# Fitting a minibinder to UPF0301 protein KDC71_18065

How can one small protein cover hydrophobic patches while also satisfying the acidic side chains and exposed backbone between them? That is the problem posed by this site on UPF0301 protein KDC71_18065, from an Acidobacteriota bacterium.

Target sequence, possibly one domain of the protein: MMFSQQNQDGDDAVRDFRNTAPGILIAMPQLTDPNFEKTVVLMLEHNDKGALGLVMNRPTQIRVEEIMQALEMEWQGDPNRMVFRGGPVMNELGWAIHQPFPFPSLEGGVELVPGIHLSTAPERLRLLGLRPPERMVFLLGAAGWGEGQLDWEIGEGVWMLGQATPELLFDTPHENMWEQAFREQGIDPNLLSIHPEYRSSD

Starting 76-residue minibinder: MIKYSKGYLRDIIRFLRDNMKLVEEIFEVLKELYKKADEDDEKEIFEYLKENYDLTDEQIDFLIFQMKGYLILQNR

Predicted complex (target, then binder):
């Protein structure tokens, strides 16, 4: 690793915080905003104009079946599958995050990372409802940051950066996801609560 | 079948990120329009958005689709 630092001698001296997508943000314990406390946020886009993400570990009382019925679409999955709250803004927006799925067309969706896709198009939602994959999360709303706002928050140490993986985002119970995300970074979240000066190891 | 341009979802995500306040304003306008809307008023709502906002047809279709699902959930 010391010799990797020599490879970074050039223009790598400043870590660029402007591109957290694709990836996750993990709320540091000192982040006490009720909208984000103990959250894991999947980043969709981050650039000079701002950032957009989805909180992955906050369930609602709304069932996916209810959304699908509202859209006049069939739901063949578990009738008790919960909808998650993706964040405090644009609550009208619905998003499907899911494993790879054999859509007849690639349009209307995007692969965020290997194993994690995003879909919002009506025809994609209809197909997902007819043959729901095991790894699927439906969300309402989003987390948004204005120009430079997320970069500033990262500089203040209120977010840790992490990798988006299917195992974390689909296979981890939502109530365990925050702690599991820290442990995947090699960090005990209990130490962060005792020693708030600990910094992200990004 | 609805036609989507190549890169449609990436373009929608960028639009939402760049215009979060405008999008929230448009959703409030849509809520008011749908309070009095009935039957086939969706074409009139589409044209209202087209006339009053600098939006593409794909952006308008996206926003209307999202609003319809939201309004039904709100009434349950």
């Amino acid at each position: 690793m010391m010799f990797s630092q020599q490879n970074q001698d050039g223009d790598d001296a400043v870590r660029d915080f402007r591109n957290t997508a694709p990836g996750i943000l993990i709320a540091m314990p000192q982040l006490t905003d009720p909208n984000f406390e103990k959250t894991v946020v999947l980043m969709l886009e981050h650039n000079d104009k701002g950032a957009l993400g989805l909180v992955m570990n906050r369930p609602t009382q709304i069932r996916v079946e209810e959304i699908m019925q509202a859209l006049e679409m069939e739901w063949q999955g578990d009738p008790n599958r919960m909808v998650f709250r993706g964040g405090p803004v644009m609550n009208e927006l619905g998003w499907a995050i899911h494993q790879p799925f054999p859509f007849p067309s690639l349009e209307g969706g995007v692969e965020l990372v290997p194993g994690i896709h995003l879909s919002t198009a009506p025809e994609r939602l209809r197909l997902l409802g007819l043959r729901p994959p095991e790894r699927m999360v439906f969300l309402l709303g989003a987390a948004g940051w204005g120009e430079g706002q997320l970069d500033w928050e990262i500089g203040e140490g209120v977010w840790m950066l992490g990798q988006a993986t299917p195992e974390l985002l689909f296979d981890t119970p939502h109530e365990n996801m925050w702690e599991q995300a820290f442990r995947e970074q090699g960090i005990d979240p209990n130490l962060l609560s005792i020693h708030p000066e600990y910094r992200s190891s990004d | 079948m609805i036609k989507y341009s190549k890169g449609y979802l990436r373009d929608i995500i960028r639009f939402l990120r760049d215009n979060m306040k405008l999008v929230e304003e448009i959703f409030e306008v849509l809520k008011e329009l749908y309070k009095k809307a009935d039957e086939d008023d969706e074409k009139e709502i589409f044209e209202y958005l087209k006339e009053n906002y600098d939006l593409t047809d794909e952006q308008i279709d996206f926003l209307i689709f999202q609003m319809k699902g939201y309004l039904i959930l709100q009434n349950r």

Every structure and outcome here comes from computation, with nothing measured at the bench. Each round mutates the parent sequence, the best binder so far, and only an improvement replaces it. Target residues are always labelled as such; all others belong to the binder.

## Round 1: R17V + F62V

Problem: What happens when valine replaces both an arginine in helix 1 and a phenylalanine in helix 3?

Solution: Predicted binding is reduced. V17 still touches target E45, G50 and A51, but cannot reproduce arginine's salt bridge to target E45 or its hydrogen bond to target N47. V62 loses the ring's contact with target L93. Either loss could be responsible, and a new hydrogen bond from D18 to target N47 apparently does not compensate.

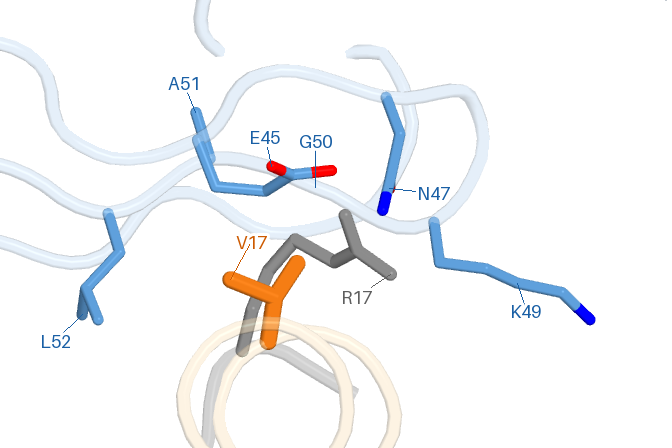
R17V beside target E45, N47, G50 and A51, with the old side chain gray, the new one orange and target residues blue. Each close-up shows one of several predicted models, with close polar atoms joined by dashes; only those that persist from model to model count as bonds in the text.

## Round 2: K6R + R76Y

Problem: How does the binder respond to two loop mutations, one keeping a positive charge and one removing it?

Solution: The pair is predicted to be tolerated, and the parent sequence stays. Residue 6 only grazes target E107 either way. Y76 exchanges a salt bridge with target E66 for a hydrogen bond to its backbone and packing against target E66 and A70, plausibly an even trade.

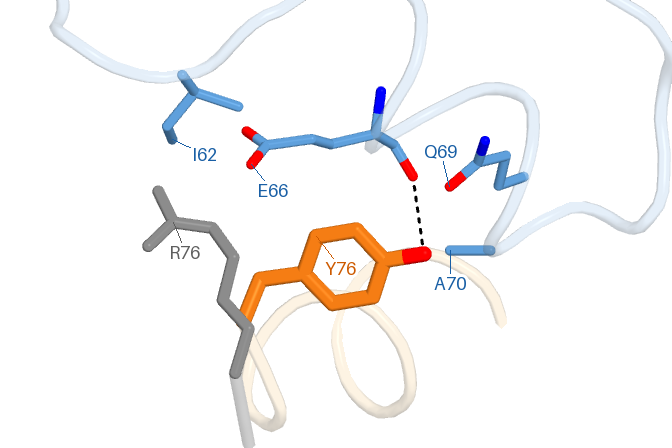
R76Y near target I62, E66, Q69 and A70.

## Round 3: L9V + D18Q

Problem: What follows from shortening a leucine and neutralizing an acid in helix 1?

Solution: Predicted binding is essentially unchanged, so neither mutation is kept. V9 holds on to target G108, G109, V110 and L118 but no longer reaches target T120, suggesting that a purely nonpolar contact there adds little. Residue 18 remains at the fringe of target K49.

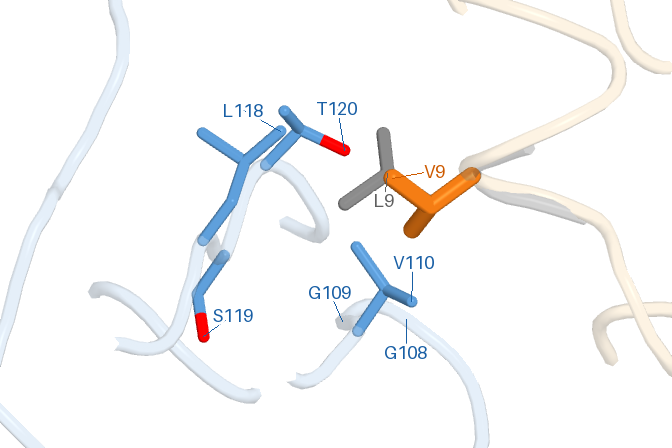
L9V among target G108, V110, L118 and T120.

## Round 4: I2V + L9Q

Problem: What if the N-terminal loop loses a methyl group and helix 1 gains an amide?

Solution: This is predicted to be advantageous, and both mutations enter the parent sequence. Q9 preserves leucine's packing partners and adds hydrogen bonds to the side chain and backbone of target T120. Glutamine thus seems to fill the same space while also satisfying polar groups. Residue 2 hardly meets the target, making Q9 the likelier cause, although it is not tested alone.

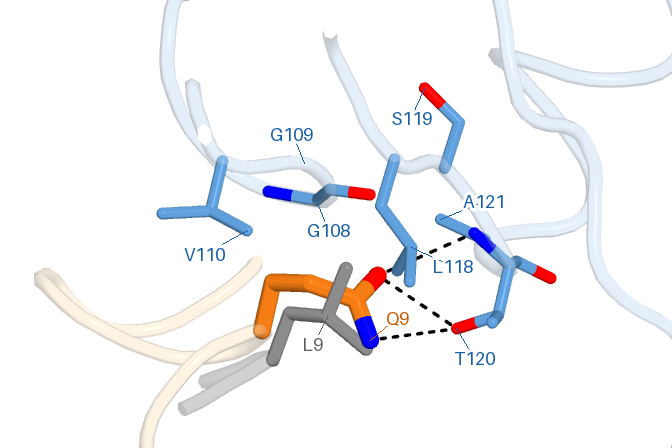
L9Q among target G108, V110, L118 and T120.

## Round 5: D11N + L22E + F27L

Problem: How does helix 1 fare with one acid removed, another added and a ring replaced by leucine?

Solution: The trio is predicted to be tolerated, without displacing the parent sequence. Positions 11 and 22 make no lasting target contact. L27 keeps target E92 and L93 and adds target M90, so an aliphatic side chain appears able to stand in for the ring.

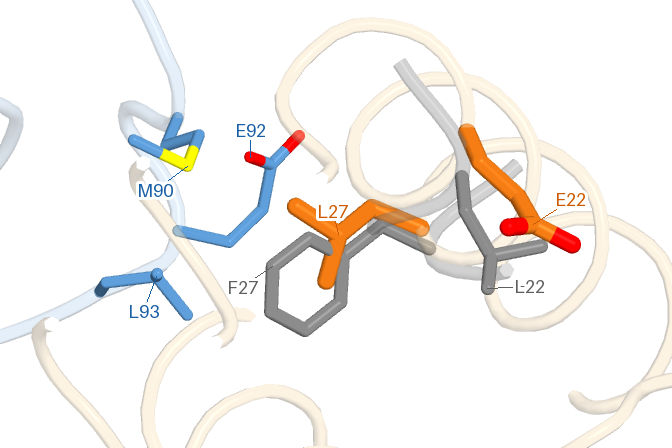
F27L and L22E, shown with target M90, E92 and L93.

## Round 6: R10E + Q66I + Y70A

Problem: What comes of reversing a charge in helix 1 while removing an amide and a ring from helix 3?

Solution: Predicted binding is sharply reduced. No reliable bound arrangement emerges, so the new contacts are unknown. In the parent sequence, R10 and Q66 hydrogen-bond to the backbone of target E111 and G94, respectively, and Y70 lies against target N91 and E92. The replacements probably forfeit these interactions, but the blame cannot be divided.

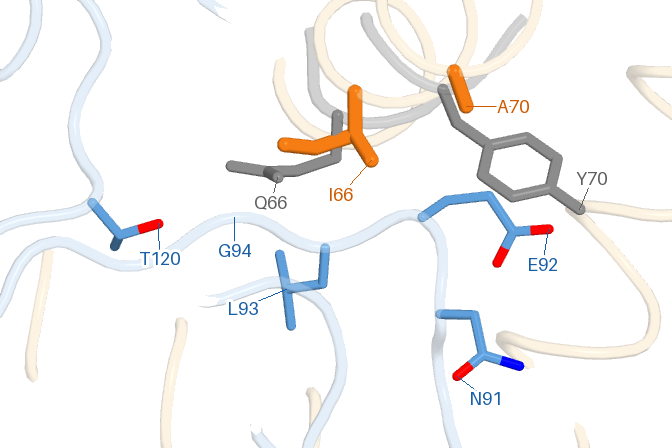
Q66I and Y70A, shown with target N91, E92, L93 and G94.

## Round 7: K21E + F27L + Y34M

Problem: What does F27L do alongside two different mutations in helix 1?

Solution: Predicted binding is improved, and all three are carried forward. L27 again adds target M90, while positions 21 and 34 have no steady target partner before or after. Because F27L brings no net gain with its round 5 companions, it cannot simply take the credit. The contacts leave the difference unexplained.

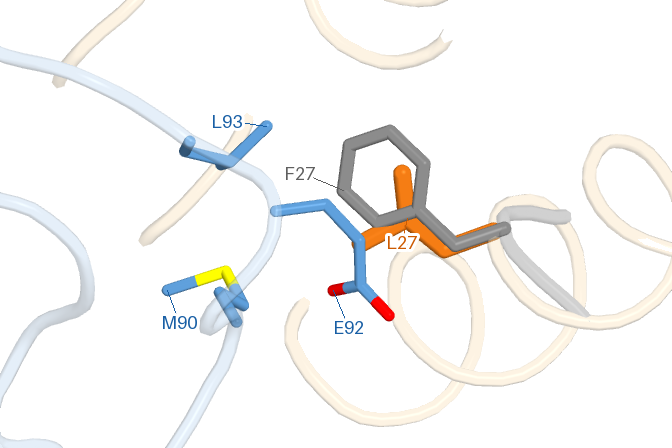
F27L beside target M90, E92 and L93.

## Round 8: E44K + I72A

Problem: What is the effect of a charge reversal in helix 2 and a smaller side chain in helix 3?

Solution: The pair is predicted to be advantageous and joins the parent sequence. Residue 44 stays out of the interface, and A72 touches target A70 just as isoleucine does. The extra bulk seems unnecessary, but no new contact accounts for the gain.

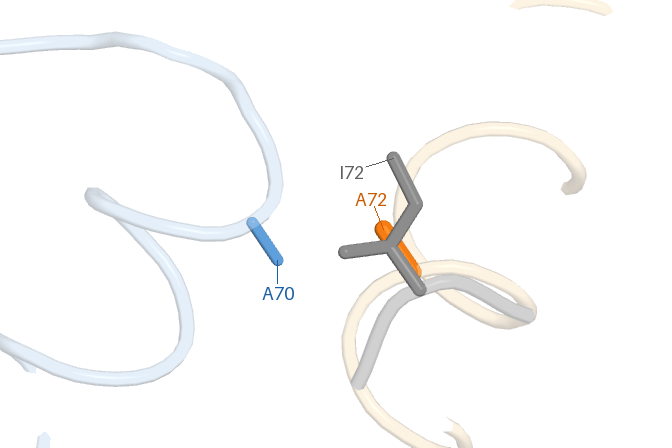
I72A next to target A70.

## Round 9: A72E + L73E

Problem: How do two adjacent glutamates fare in helix 3?

Solution: They are predicted to be severely damaging. L73 rests against target I62, E66 and I67, whereas E73 loses target I62 and brings its negative charge close to target E66. E72 still touches target A70. Charge repulsion and the cost of stripping water from carboxylates on a largely nonpolar patch are likely causes.

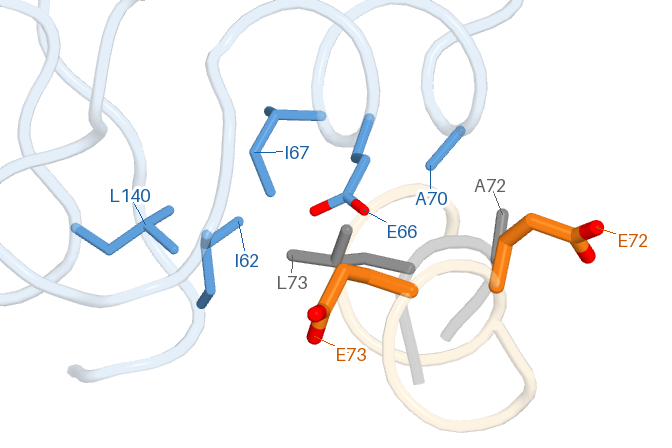
L73E and A72E near target I62, E66, I67 and A70.

## Round 10: Q9W + G69Q

Problem: What happens when helices 1 and 3 each receive a larger residue?

Solution: Predicted binding is greatly reduced. W9 keeps target V110 and G109 but loses target L118 and the hydrogen bonds to target T120, suggesting that the rigid indole fits poorly. Q69 gains packing against target I67 and L71, yet may also crowd F65, which loses target M73.

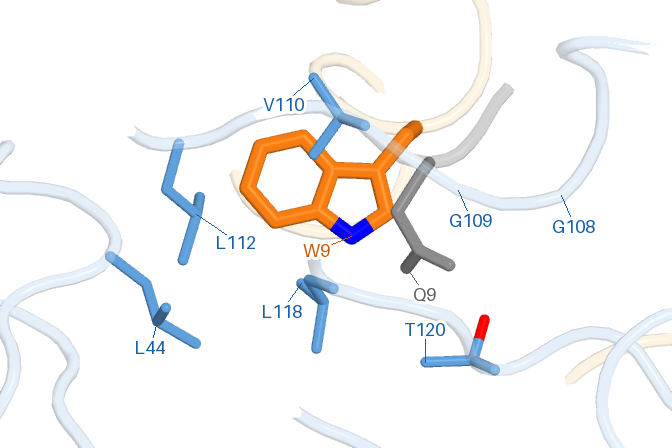
Q9W among target G109, V110, L118 and T120.

## Round 11: R14N + F65H

Problem: What results from an asparagine in helix 1 and a smaller, polar ring in helix 3?

Solution: The combination is predicted to be highly damaging. F65 covers a hydrophobic cluster of target L71, M73, P122 and L125, of which H65 retains only the proline. N14 gives up the salt bridge to target E45, although R17 forms one instead. That replacement points toward lost hydrophobic packing as the larger cost.

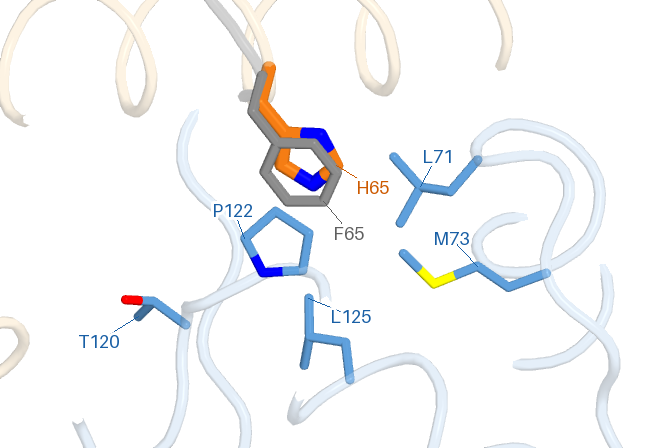
F65H facing target L71, M73, P122 and L125.

## Round 12: Y8N + F65L

Problem: What if position 65 becomes aliphatic while a tyrosine in helix 1 becomes asparagine?

Solution: Predicted binding is strongly reduced. L65, like histidine, holds only target P122, so hydrophobicity without phenylalanine's size and shape may be insufficient. N8 also loses tyrosine's contact with target G108, and the two effects cannot be separated.

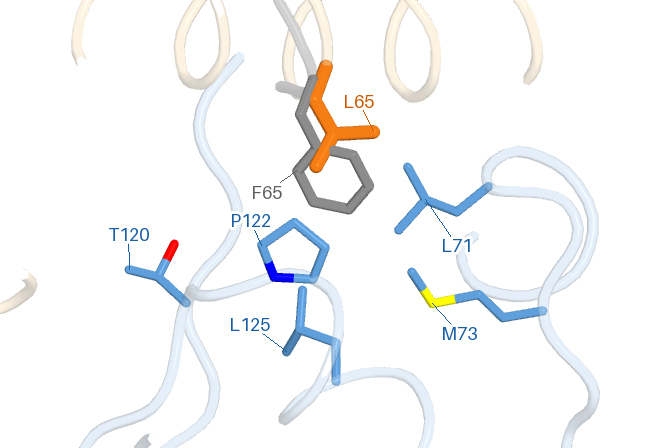
F65L facing target L71, M73, P122 and L125.

## Round 13: Y8W + L27H

Problem: How does helix 1 respond to two nitrogen-containing rings?

Solution: Together they are predicted to be very damaging. W8 leaves target G108 and merely brushes target A121, while nearby Y4 loses target E107 and G108. H27 gains a hydrogen bond to target E92 but drops target M90. The new polar contact apparently cannot repay the packing lost in both regions.

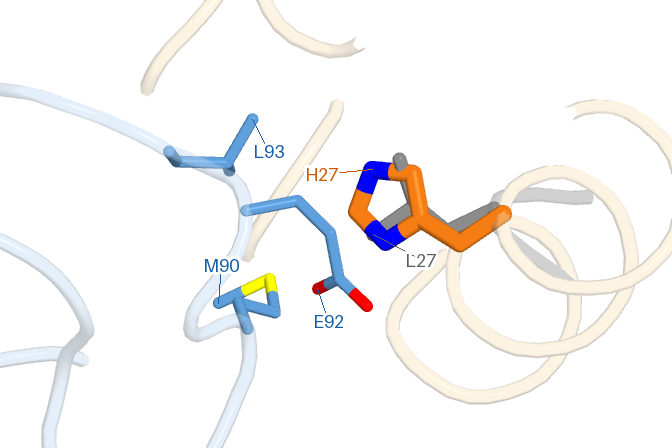
L27H beside target M90, E92 and L93.

## Round 14: R10N + Q66L + L73P

Problem: What follows from asparagine in helix 1 plus leucine and proline in helix 3?

Solution: A large reduction in predicted binding follows. N10 largely withdraws from target V110. L66 still meets target L93, but its side chain cannot hydrogen-bond to the backbone of target G94. P73 retains only target I67, and proline may also distort the helix. Any of these could contribute.

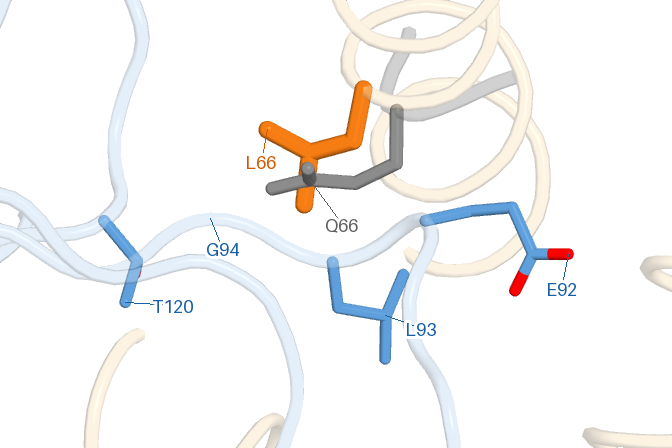
Q66L near target E92, L93, G94 and T120.

## Round 15: Q9G + I13Q + Q66M

Problem: What happens when both interface helices lose a glutamine and helix 1 gains another?

Solution: The set is predicted to be strongly damaging. G9 loses the hydrogen bonds to target T120 and nearly all its packing, and glycine may loosen the helix. Q13 trades target L44 for target E45, leaving a polar group against target L118. M66 touches more residues than glutamine but lacks the bond to target G94. Every replacement of Q66 fares poorly, though always in company.

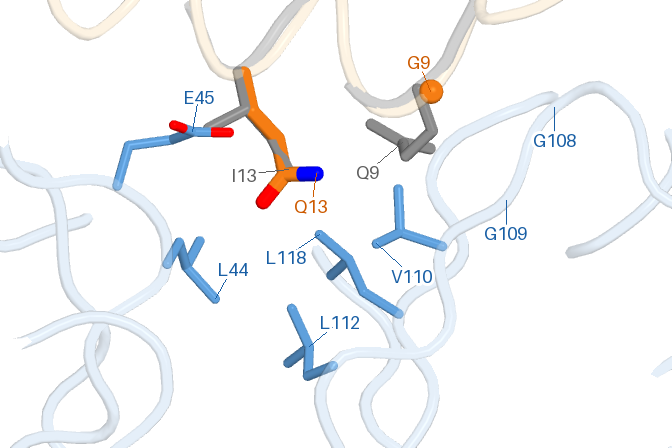
Q9G and I13Q near target L44, E45, V110 and L118.

## Round 16: S5D + F65N + L73M

Problem: What is the effect of an acid in the N-terminal loop, with asparagine and methionine in helix 3?

Solution: Predicted binding is steeply reduced. N65 abandons the hydrophobic cluster, scarcely reaching target P122. D5 loses a marginal contact with target E107, which may repel it. M73 keeps target I62 and I67 and exchanges target E66 for target L140. Given rounds 11 and 12, removing F65 is the leading suspect.

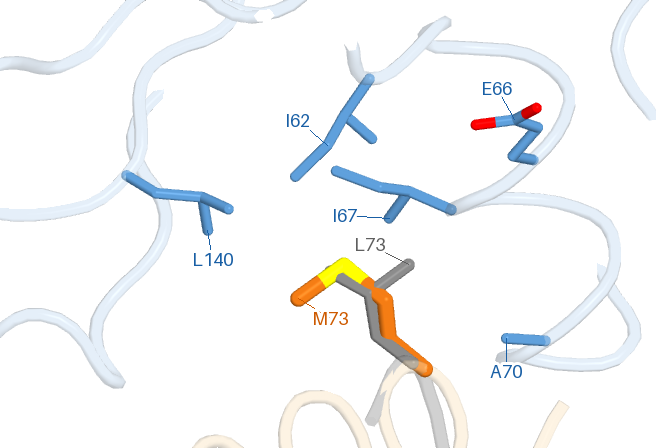
L73M among target I62, E66, I67 and L140.

## The resulting design: I2V + L9Q + K21E + F27L + Y34M + E44K + I72A

The best design is the parent sequence established in round 8, which also carries the mutations of rounds 4 and 7. Its predicted binding is greatly improved over the start, and its interface is modelled with confidence.

Final sequence: MVKYSKGYQRDIIRFLRDNMELVEEILEVLKELMKKADEDDEKKIFEYLKENYDLTDEQIDFLIFQMKGYLALQNR

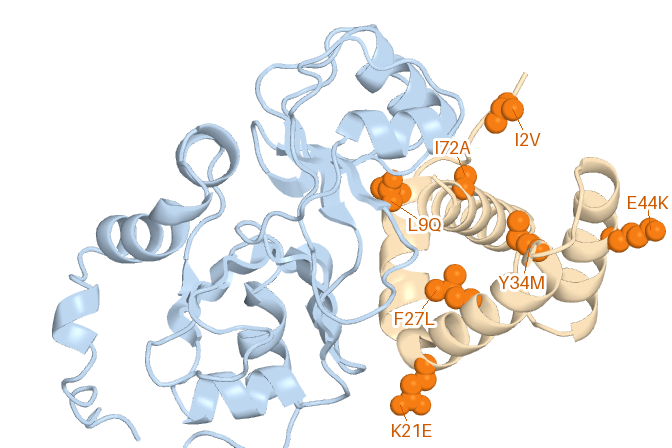
The whole final complex, with the target pale blue, the binder pale orange and side chains that differ from the start as orange spheres.

## What this target wants from a binder

Helices 1 and 3 carry most of the modelled interface. Since mutations always arrive in groups, preferences at single positions are inferences.

On helix 1, the predictions favor glutamine at position 9, packing against target V110 and L118 while hydrogen-bonding to target T120. They also favor tyrosine at 8, a nonpolar residue at 13, arginines at 14 and 17 near target E45, and leucine or phenylalanine at 27 beside target L93. L16 and M20 cover target M90 but are never varied.

On helix 3, they favor phenylalanine at 65 for the hydrophobic cluster, glutamine at 66 for the backbone of target G94, and leucine at 73 against target I62 and I67. The rings at 62 and 70 appear worth keeping, whereas alanine suffices at 72.

The predictions disfavor an acid facing target E66, proline within helix 3, smaller or polar residues at 65, and either glycine or tryptophan at 9.